# Fitting a nanobody to an EfeO-type cupredoxin-like domain

How does a binder grip a surface where acidic side chains, exposed backbone and hydrophobic residues lie close together? Polar groups need new partners when they give up water, while nonpolar ones need a matching shape. Here a nanobody meets that problem on an EfeO-type cupredoxin-like domain-containing protein from Alphaproteobacteria.

Target sequence: MPLSRRQFLLAASIAPFSAGLATSANATTTHEVSIEGFAFSPASLSIAAGDTVTFTNNDAAPHTATAQSAGLDTGTLNSGDSESLTFNTPGTFAYRCRFHPAMRGTVTVT

Starting nanobody: QVQLQESGGGLVQAGGSLRLSCTTSGRLSDTYYVSWFRQAPGEEREFVGAILLSSGRTDYADSVKGRFTISRDNAKNTFYLQMNSLKTEDTAVYYCAATNDFAYRYPDRYKYWGQGTQVTVSS

Predicted structure:
């Protein structure tokens, strides 16, 4: 199997810089909640602190995701609207649609 | 690390207008809100309004709705608070602040604050 000496030398000289610069890049995750059929899907969501949840309204009727005592509120989402909320504080956030109180969801943040 | 600096405060008569500026050092991701708070002597910091960087959507405290408007310079990290129909109860130190937290009305969710600029509304 022929090994190129140019490829061998190039590979040996560059590797340290890539490893040293990749420290502490903690990616956050964006999670999706679909609002459809007058329901949140998924209705229960577990996420890490610092993660984002994007709520998208796929119904014709307007909806919100609201937990008023926690200050959680997408505001009114008309058909096709999305809003993203970032959860930095661990806890359990039970939310509802303000227009349709039987529509319930929960975000658990750890 | 983000630094914020307010400018444009001053003395204005009731019924007048004033525009505050907030310049940010460094780039905020579009998941951030830039918000204005105010604090009168002996009071806690009070939410005034916020702009979501991703959409430009704004939200305001009831006490300032229809009188105050937040906007952003498209080319720069500069945010404005246009204050119209000013009242003596608008007298306060005004702060700009930045957070990505959903609870943007609550000052304890902010770690980036300006130093404040004084607004005084005389009768």
């Amino acid at each position: 199997m022929p090994l190129s000496r140019r490829q061998f030398l190039l590979a040996a000289s560059i590797a340290p810089f890539s490893a040293g610069l990749a420290t502490s890049a903690n990616a956050t995750t964006t999670h999706e909640v679909s609002i459809e059929g007058f329901a949140f899907s998924p209705a229960s969501l577990s996420i890490a602190a610092g993660d984002t949840v994007t709520f998208t309204n796929n119904d014709a009727a307007p909806h919100t995701a609201t937990a008023q005592s926690a200050g959680l509120d997408t505001g009114t989402l008309n058909s096709g609207d999305s809003e993203s909320l970032t959860f930095n504080t661990p806890g359990t956030f039970a939310y509802r649609c303000r227009f349709h109180p039987a529509m319930r969801g929960t975000v658990t943040v750890t | 690390q983000v630094q914020l600096q307010e400018s444009g405060g001053g003395l204005v008569q009731a019924g007048g207008s004033l525009r505050l500026s907030c310049t940010t050092s460094g780039r905020l991701s579009d998941t951030y809100y830039v918000s204005w708070f105010r604090q009168a002597p002996g009071e806690e910091r009070e939410f005034v309004g916020a702009i979501l960087l991703s959409s430009g959507r704004t939200d305001y405290a009831d006490s300032v709705k229809g009188r105050f408007t937040i906007s952003r310079d498209n080319a720069k990290n500069t945010f404005y608070l246009q204050m119209n129909s000013l009242k003596t109860e608008d007298t306060a130190v005004y702060y700009c602040a930045a957070t990505n937290d959903f609870a943007y009305r609550y000052p304890d969710r902010y770690k980036y604050w300006g130093q404040g600029t004084q607004v005084t509304v005389s009768s």

Every structure and binding effect described here is computed, not measured. Numbering runs sequentially along each chain and follows no antibody scheme.

Initially, the binder's CDR2 loop forms a salt bridge from Arg57 to target Glu83, while CDR3 meets the target through Asn100, Asp101 and Phe102. Each mutant is compared with the template, the best design so far.

## Asp101Tyr

Q: What happens when an aromatic ring replaces this CDR3 acid?

A: Predicted binding is much weaker. Asp101 hydrogen-bonds to target Asn88, whereas the tyrosine mutant cannot be placed reliably. The ring may be too large to preserve that arrangement.

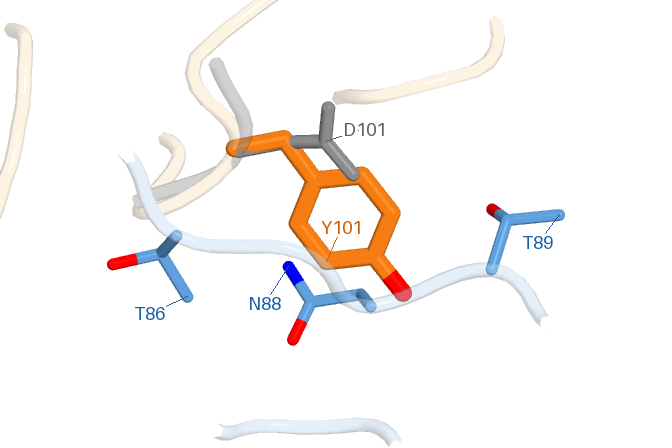
Asp101Tyr laid onto the template's pose, with the old side chain gray, the new one orange, and target Thr86, Asn88 and Thr89 blue. Here and below, any dashes link polar atoms that lie close in one sampled model; only those that persist from model to model count as bonds in the text.

## Leu52Arg

Q: How does a positive charge fare in place of this CDR2 leucine?

A: It is predicted to strengthen binding greatly. Leucine only grazes target Glu83. Arginine forms a salt bridge with it and hydrogen-bonds to the backbone of target Ser84, apparently satisfying polar groups that a hydrocarbon cannot. This mutant becomes the template.

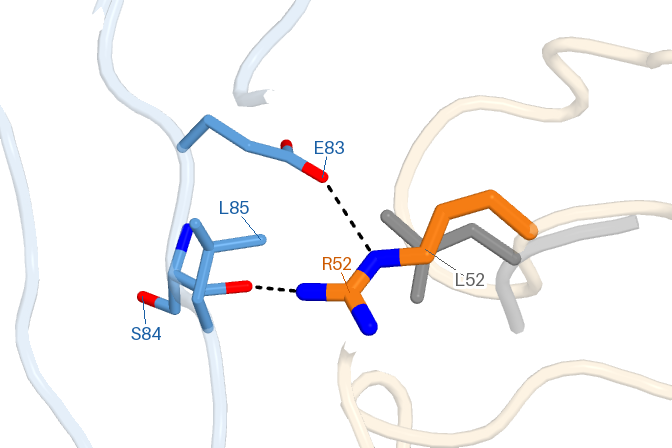
Leu52Arg beside target Glu83, Ser84 and Leu85.

## Arg57Tyr

Q: What if Arg57, also in CDR2, becomes tyrosine?

A: The predicted effect is negative. In the current template, Arg57 hydrogen-bonds to the backbone of target Thr74. Tyrosine finds no lasting partner, perhaps because it lacks arginine's flexible reach and charge. Arg57 stays.

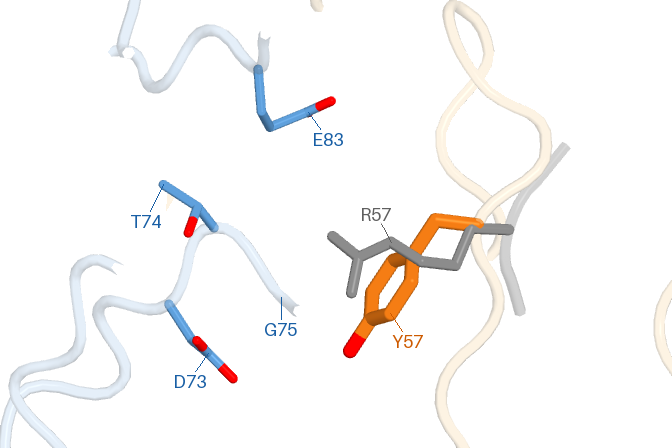
Arg57Tyr with target Asp73, Thr74, Gly75 and Glu83.

## Asp101Ser

Q: How does a small polar residue do at position 101?

A: Serine is strongly disfavored by the calculation. Aspartate's hydrogen bond to target Asn88 gives way to an uncertain binding mode. Since serine is small, excess bulk cannot be the whole explanation at this position.

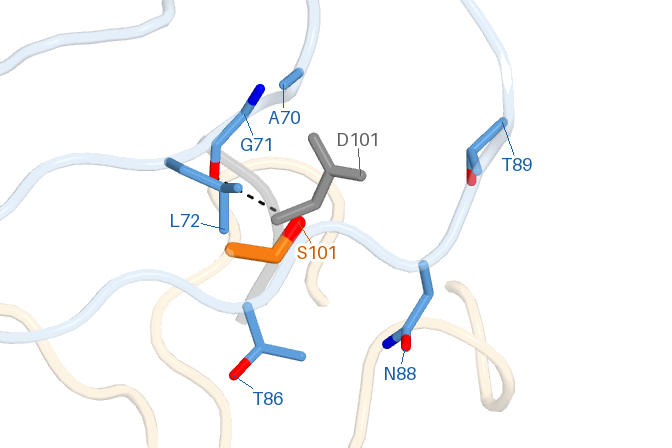
Asp101Ser near target Thr86, Asn88 and Thr89.

## Tyr106Asp

Q: What comes of trading this CDR3 ring for an acid?

A: Predicted binding is essentially unchanged. Tyr106 merely brushes target Ser69, Ala70 and Gly71, and aspartate makes no persistent contact, so there seems to be little to lose. The template keeps tyrosine.

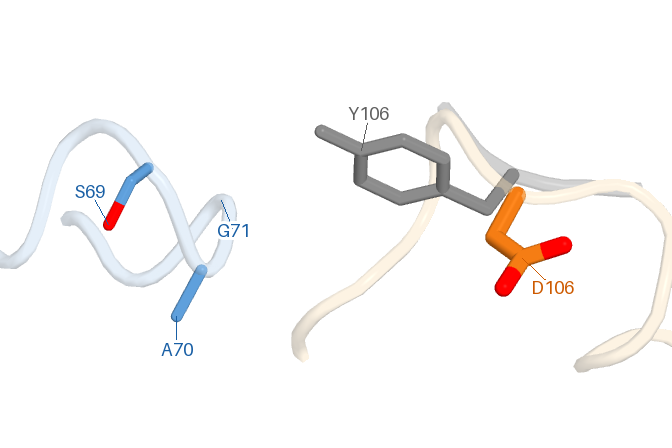
Tyr106Asp alongside target Ser69, Ala70 and Gly71.

## Asn100Tyr

Q: What does tyrosine do in place of this CDR3 amide?

A: It is predicted to weaken binding sharply. Both residues rest against target Thr86, but only asparagine hydrogen-bonds to target Asn88. Packing alone appears insufficient here.

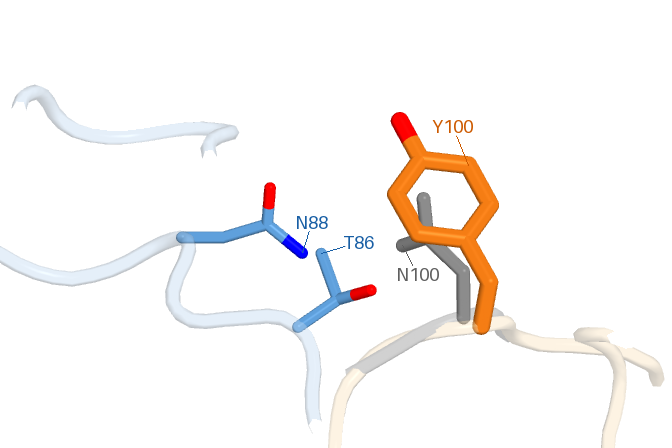
Asn100Tyr with target Thr86 and Asn88.

## Asp101Asn

Q: What if position 101 keeps its shape but becomes neutral?

A: The predicted effect is strongly negative. No dependable complex emerges to show whether the bond to target Asn88 survives. Asparagine swaps an acceptor oxygen for a donor group, suggesting that aspartate's charge or hydrogen-bonding pattern matters.

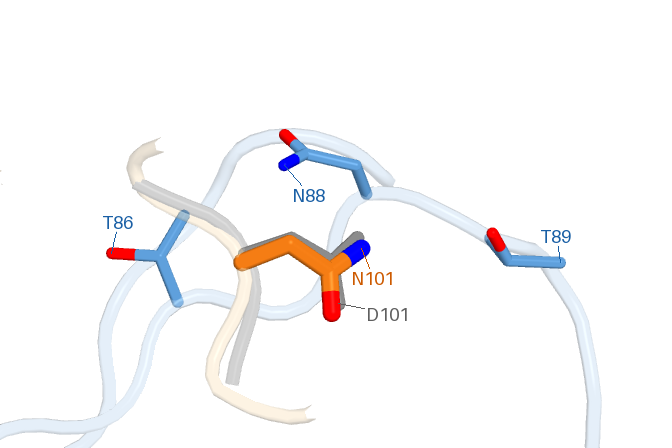
Asp101Asn laid onto the template's pose, near target Thr86, Asn88 and Thr89.

## Asp101Ile

Q: How does a branched hydrocarbon fare at the same position?

A: Predicted binding is far weaker. Isoleucine's side chain cannot hydrogen-bond to target Asn88, and the mutant's placement is uncertain. All four replacements remove the carboxylate, a plausible common cause. Asp101 is retained.

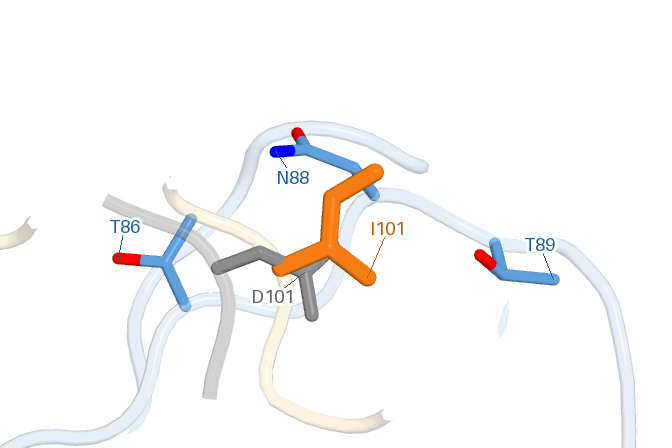
Asp101Ile beside target Thr86, Asn88 and Thr89.

## Tyr33Val

Q: What follows from shrinking this CDR1 tyrosine to valine?

A: The calculation favors it, and it joins the template. Tyr33 only skims target Leu85, and valine has no stable contact, so the benefit is probably indirect. Removing the ring may let CDR2 settle: binder Arg52 gains a hydrogen bond to the backbone of target Asp73 and lies against target Glu83, which also gains a hydrogen bond from binder Ser54. Meanwhile, binder Asn100 loses its packing against target Thr86.

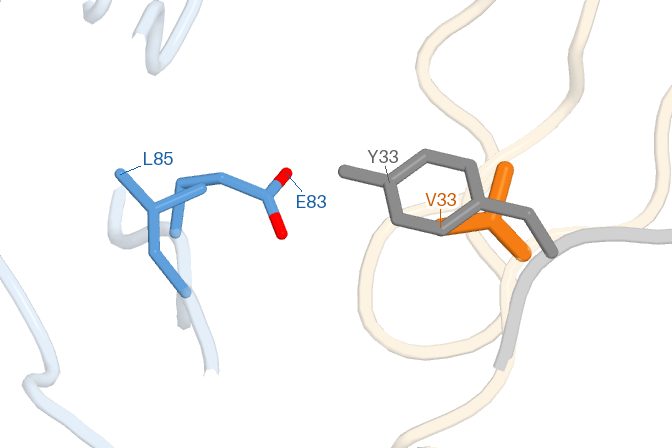
Tyr33Val with target Glu83 and Leu85.

## Ala103Ile

Q: What happens when this CDR3 alanine grows into isoleucine?

A: The mutation is predicted to weaken binding greatly. Alanine lightly touches target Ala70 and Gly71, while isoleucine grazes only Ala70. Binder Asn100 and Asp101 lose their hydrogen bonds to target Asn88, although Asn100 gains one involving backbone. The branched side chain may be displacing the loop.

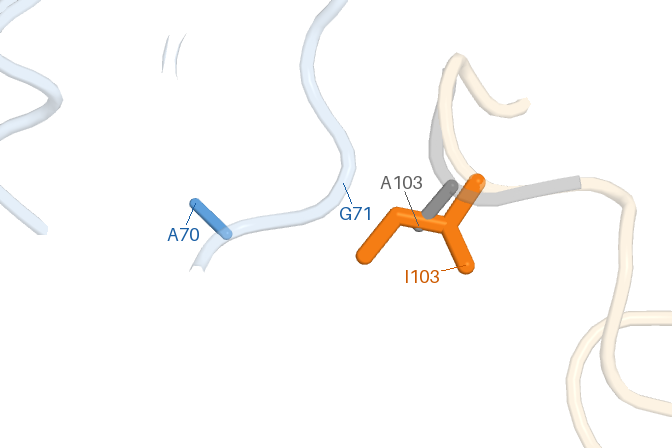
Ala103Ile next to target Ala70 and Gly71.

## Arg52Gln

Q: How does neutral glutamine compare with arginine at position 52?

A: It is heavily disfavored by the calculation. Arg52 lies along target Glu83 and hydrogen-bonds to the backbones of target Asp73 and Ser84. The mutant has no well-defined pose, possibly because a shorter, uncharged side chain cannot span these partners.

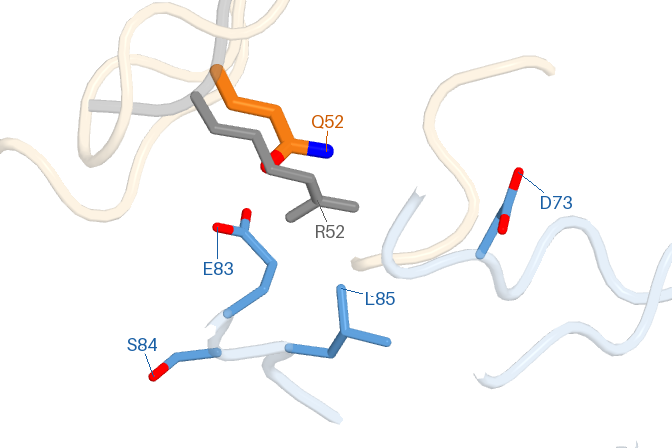
Arg52Gln among target Asp73, Glu83, Ser84 and Leu85.

## Phe102Leu

Q: What if this CDR3 residue stays hydrophobic but is no longer aromatic?

A: Predicted binding is much weaker. Phe102 nestles among target Gly71, Leu72, Leu85, Thr86, Phe87 and Phe93, with a backbone-to-backbone hydrogen bond to Thr86. Leucine yields no reliable complex, suggesting that this largely nonpolar patch needs a broad, flat ring.

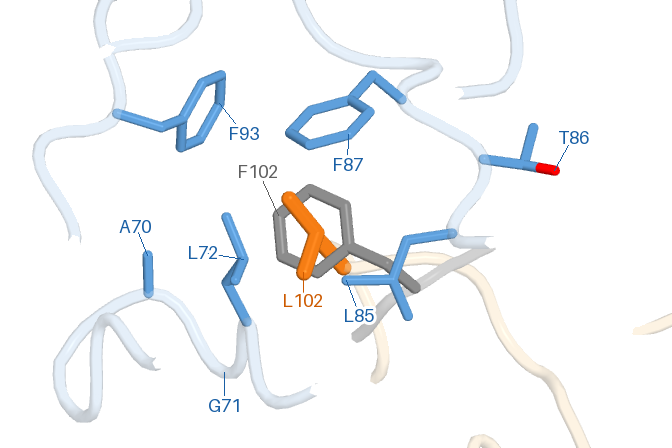
Phe102Leu with target Gly71, Leu72, Leu85, Thr86, Phe87 and Phe93.

## Ser55Tyr

Q: What is the effect of enlarging this CDR2 serine to tyrosine?

A: The predicted effect is positive, and the mutation is carried forward. Serine hydrogen-bonds to target Glu83, whereas tyrosine lies against both Ser82 and Glu83. Binder Arg52 also gains a hydrogen bond to the backbone of target Thr74. Together, these gains may outweigh the lost bond.

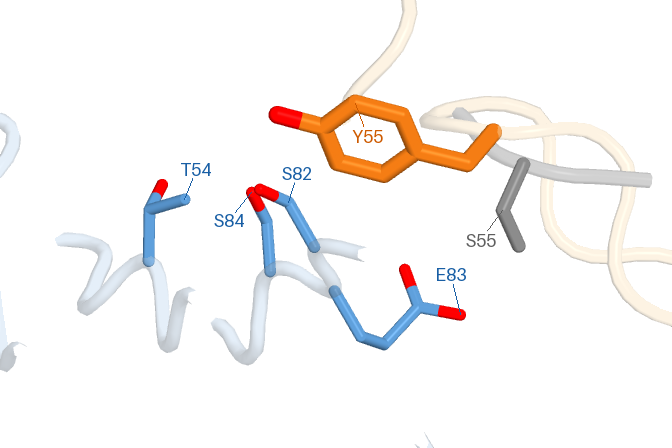
Ser55Tyr near target Thr54, Ser82, Glu83 and Ser84.

## Ala103Phe

Q: How does an aromatic ring fare at position 103?

A: It is predicted to weaken binding substantially. Phenylalanine presses against target Ala70 and Phe93, going beyond alanine's light touch. However, binder Arg52 loses its bond to target Thr74, and binder Phe102 and Tyr106 lose their packing against target Thr86 and Gly71, respectively. Despite a new backbone hydrogen bond between binder Asn100 and target Asn88, the wider fit seems to suffer.

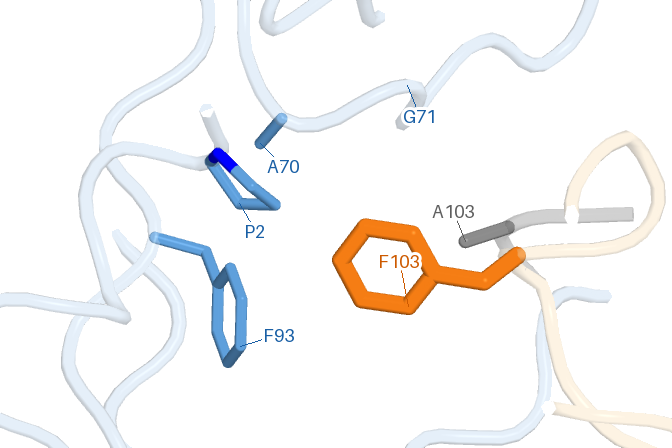
Ala103Phe beside target Ala70, Gly71 and Phe93.

## Arg52Asn

Q: What does a short amide do at position 52?

A: The predicted effect is strongly negative. In this template, Arg52 pairs with the charge of target Glu83 and hydrogen-bonds to the backbones of target Asp73 and Thr74. Asparagine leaves the complex poorly defined and, like glutamine, probably lacks the necessary reach and charge.

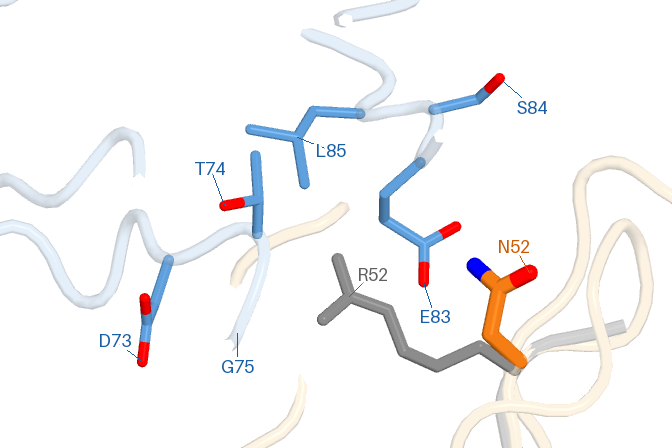
Arg52Asn laid onto the template's pose, with target Asp73, Thr74, Glu83 and Ser84.

## Ala103Tyr

Q: What about a ring bearing a hydroxyl at position 103?

A: Predicted binding is far weaker. Tyrosine sits more fully against target Ala70 and Gly71 than alanine does, but brings the same gain and losses elsewhere as phenylalanine. All three larger residues disturb other contacts, which points to limited room. Ala103 stays.

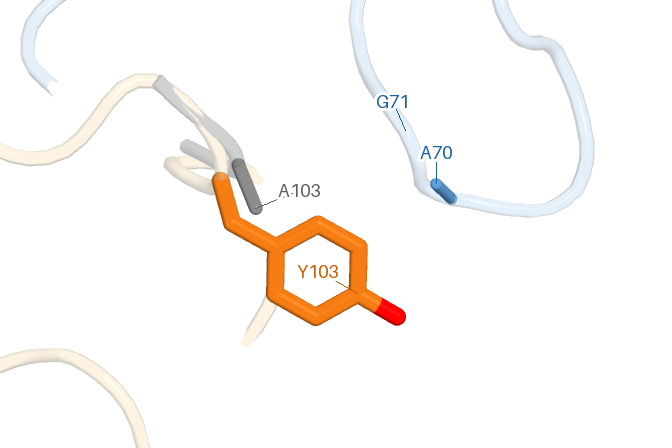
Ala103Tyr with target Ala70 and Gly71.

## Phe102Leu with Tyr55 present

Q: How does leucine at position 102 fare now that the template carries Tyr55?

A: Again it is strongly disfavored by the calculation. Phenylalanine holds the same hydrophobic patch and backbone bond to target Thr86, while the leucine mutant cannot be positioned with confidence. The change in CDR2 apparently does not compensate for losing the ring.

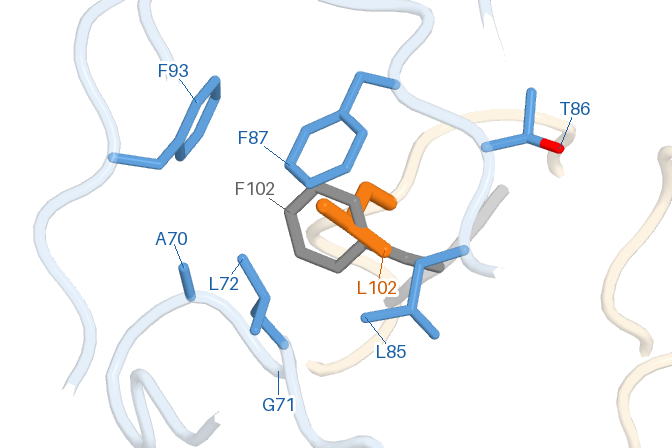
Phe102Leu amid target Gly71, Leu72, Leu85, Thr86, Phe87 and Phe93.

## What this target asks of a binder

The best design of the series is Tyr33Val/Leu52Arg/Ser55Tyr. Its interface is modelled with confidence, and its predicted binding is far stronger than that of the starting nanobody.

Final sequence: QVQLQESGGGLVQAGGSLRLSCTTSGRLSDTYVVSWFRQAPGEEREFVGAIRLSYGRTDYADSVKGRFTISRDNAKNTFYLQMNSLKTEDTAVYYCAATNDFAYRYPDRYKYWGQGTQVTVSS

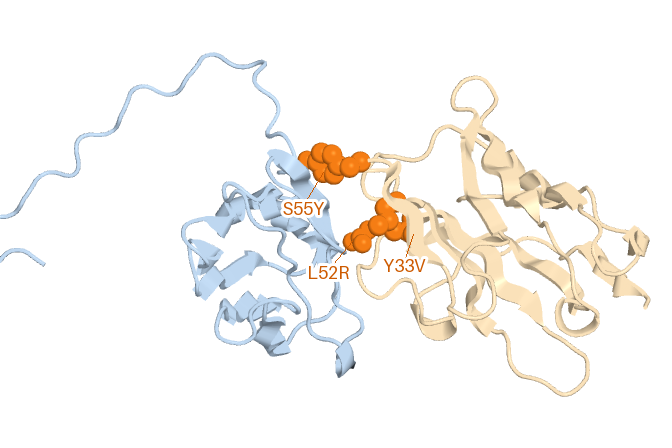
The whole final complex, with the target pale blue, the binder pale orange and the Tyr33Val/Leu52Arg/Ser55Tyr side chains as orange spheres.

In CDR2, the predictions favor long, positive side chains facing the target's acids. Arg52 links target Glu83 to the backbone of Asp73 and Thr74, while Arg57 forms salt bridges with target Asp81 and Glu83 and a hydrogen bond to the backbone of Ser82. Binder Ser54 adds a hydrogen bond to Glu83, and Tyr55 covers target Ser82 and Glu83. In CDR1, valine is preferred to tyrosine at position 33, probably for indirect reasons.

In CDR3, they favor phenylalanine at 102 for the hydrophobic patch, asparagine at 100 to bond with target Asn88, and a small alanine at 103. Aspartate is preferred at 101, although it has no steady contact in the final model, so contacts do not fully explain its role. Position 106 appears more tolerant, judging from one mutation.

The predictions argue against short neutral amides at 52, tyrosine at 57 or 100, loss of the carboxylate at 101, leucine at 102, and extra bulk at 103, even when that bulk makes contacts of its own.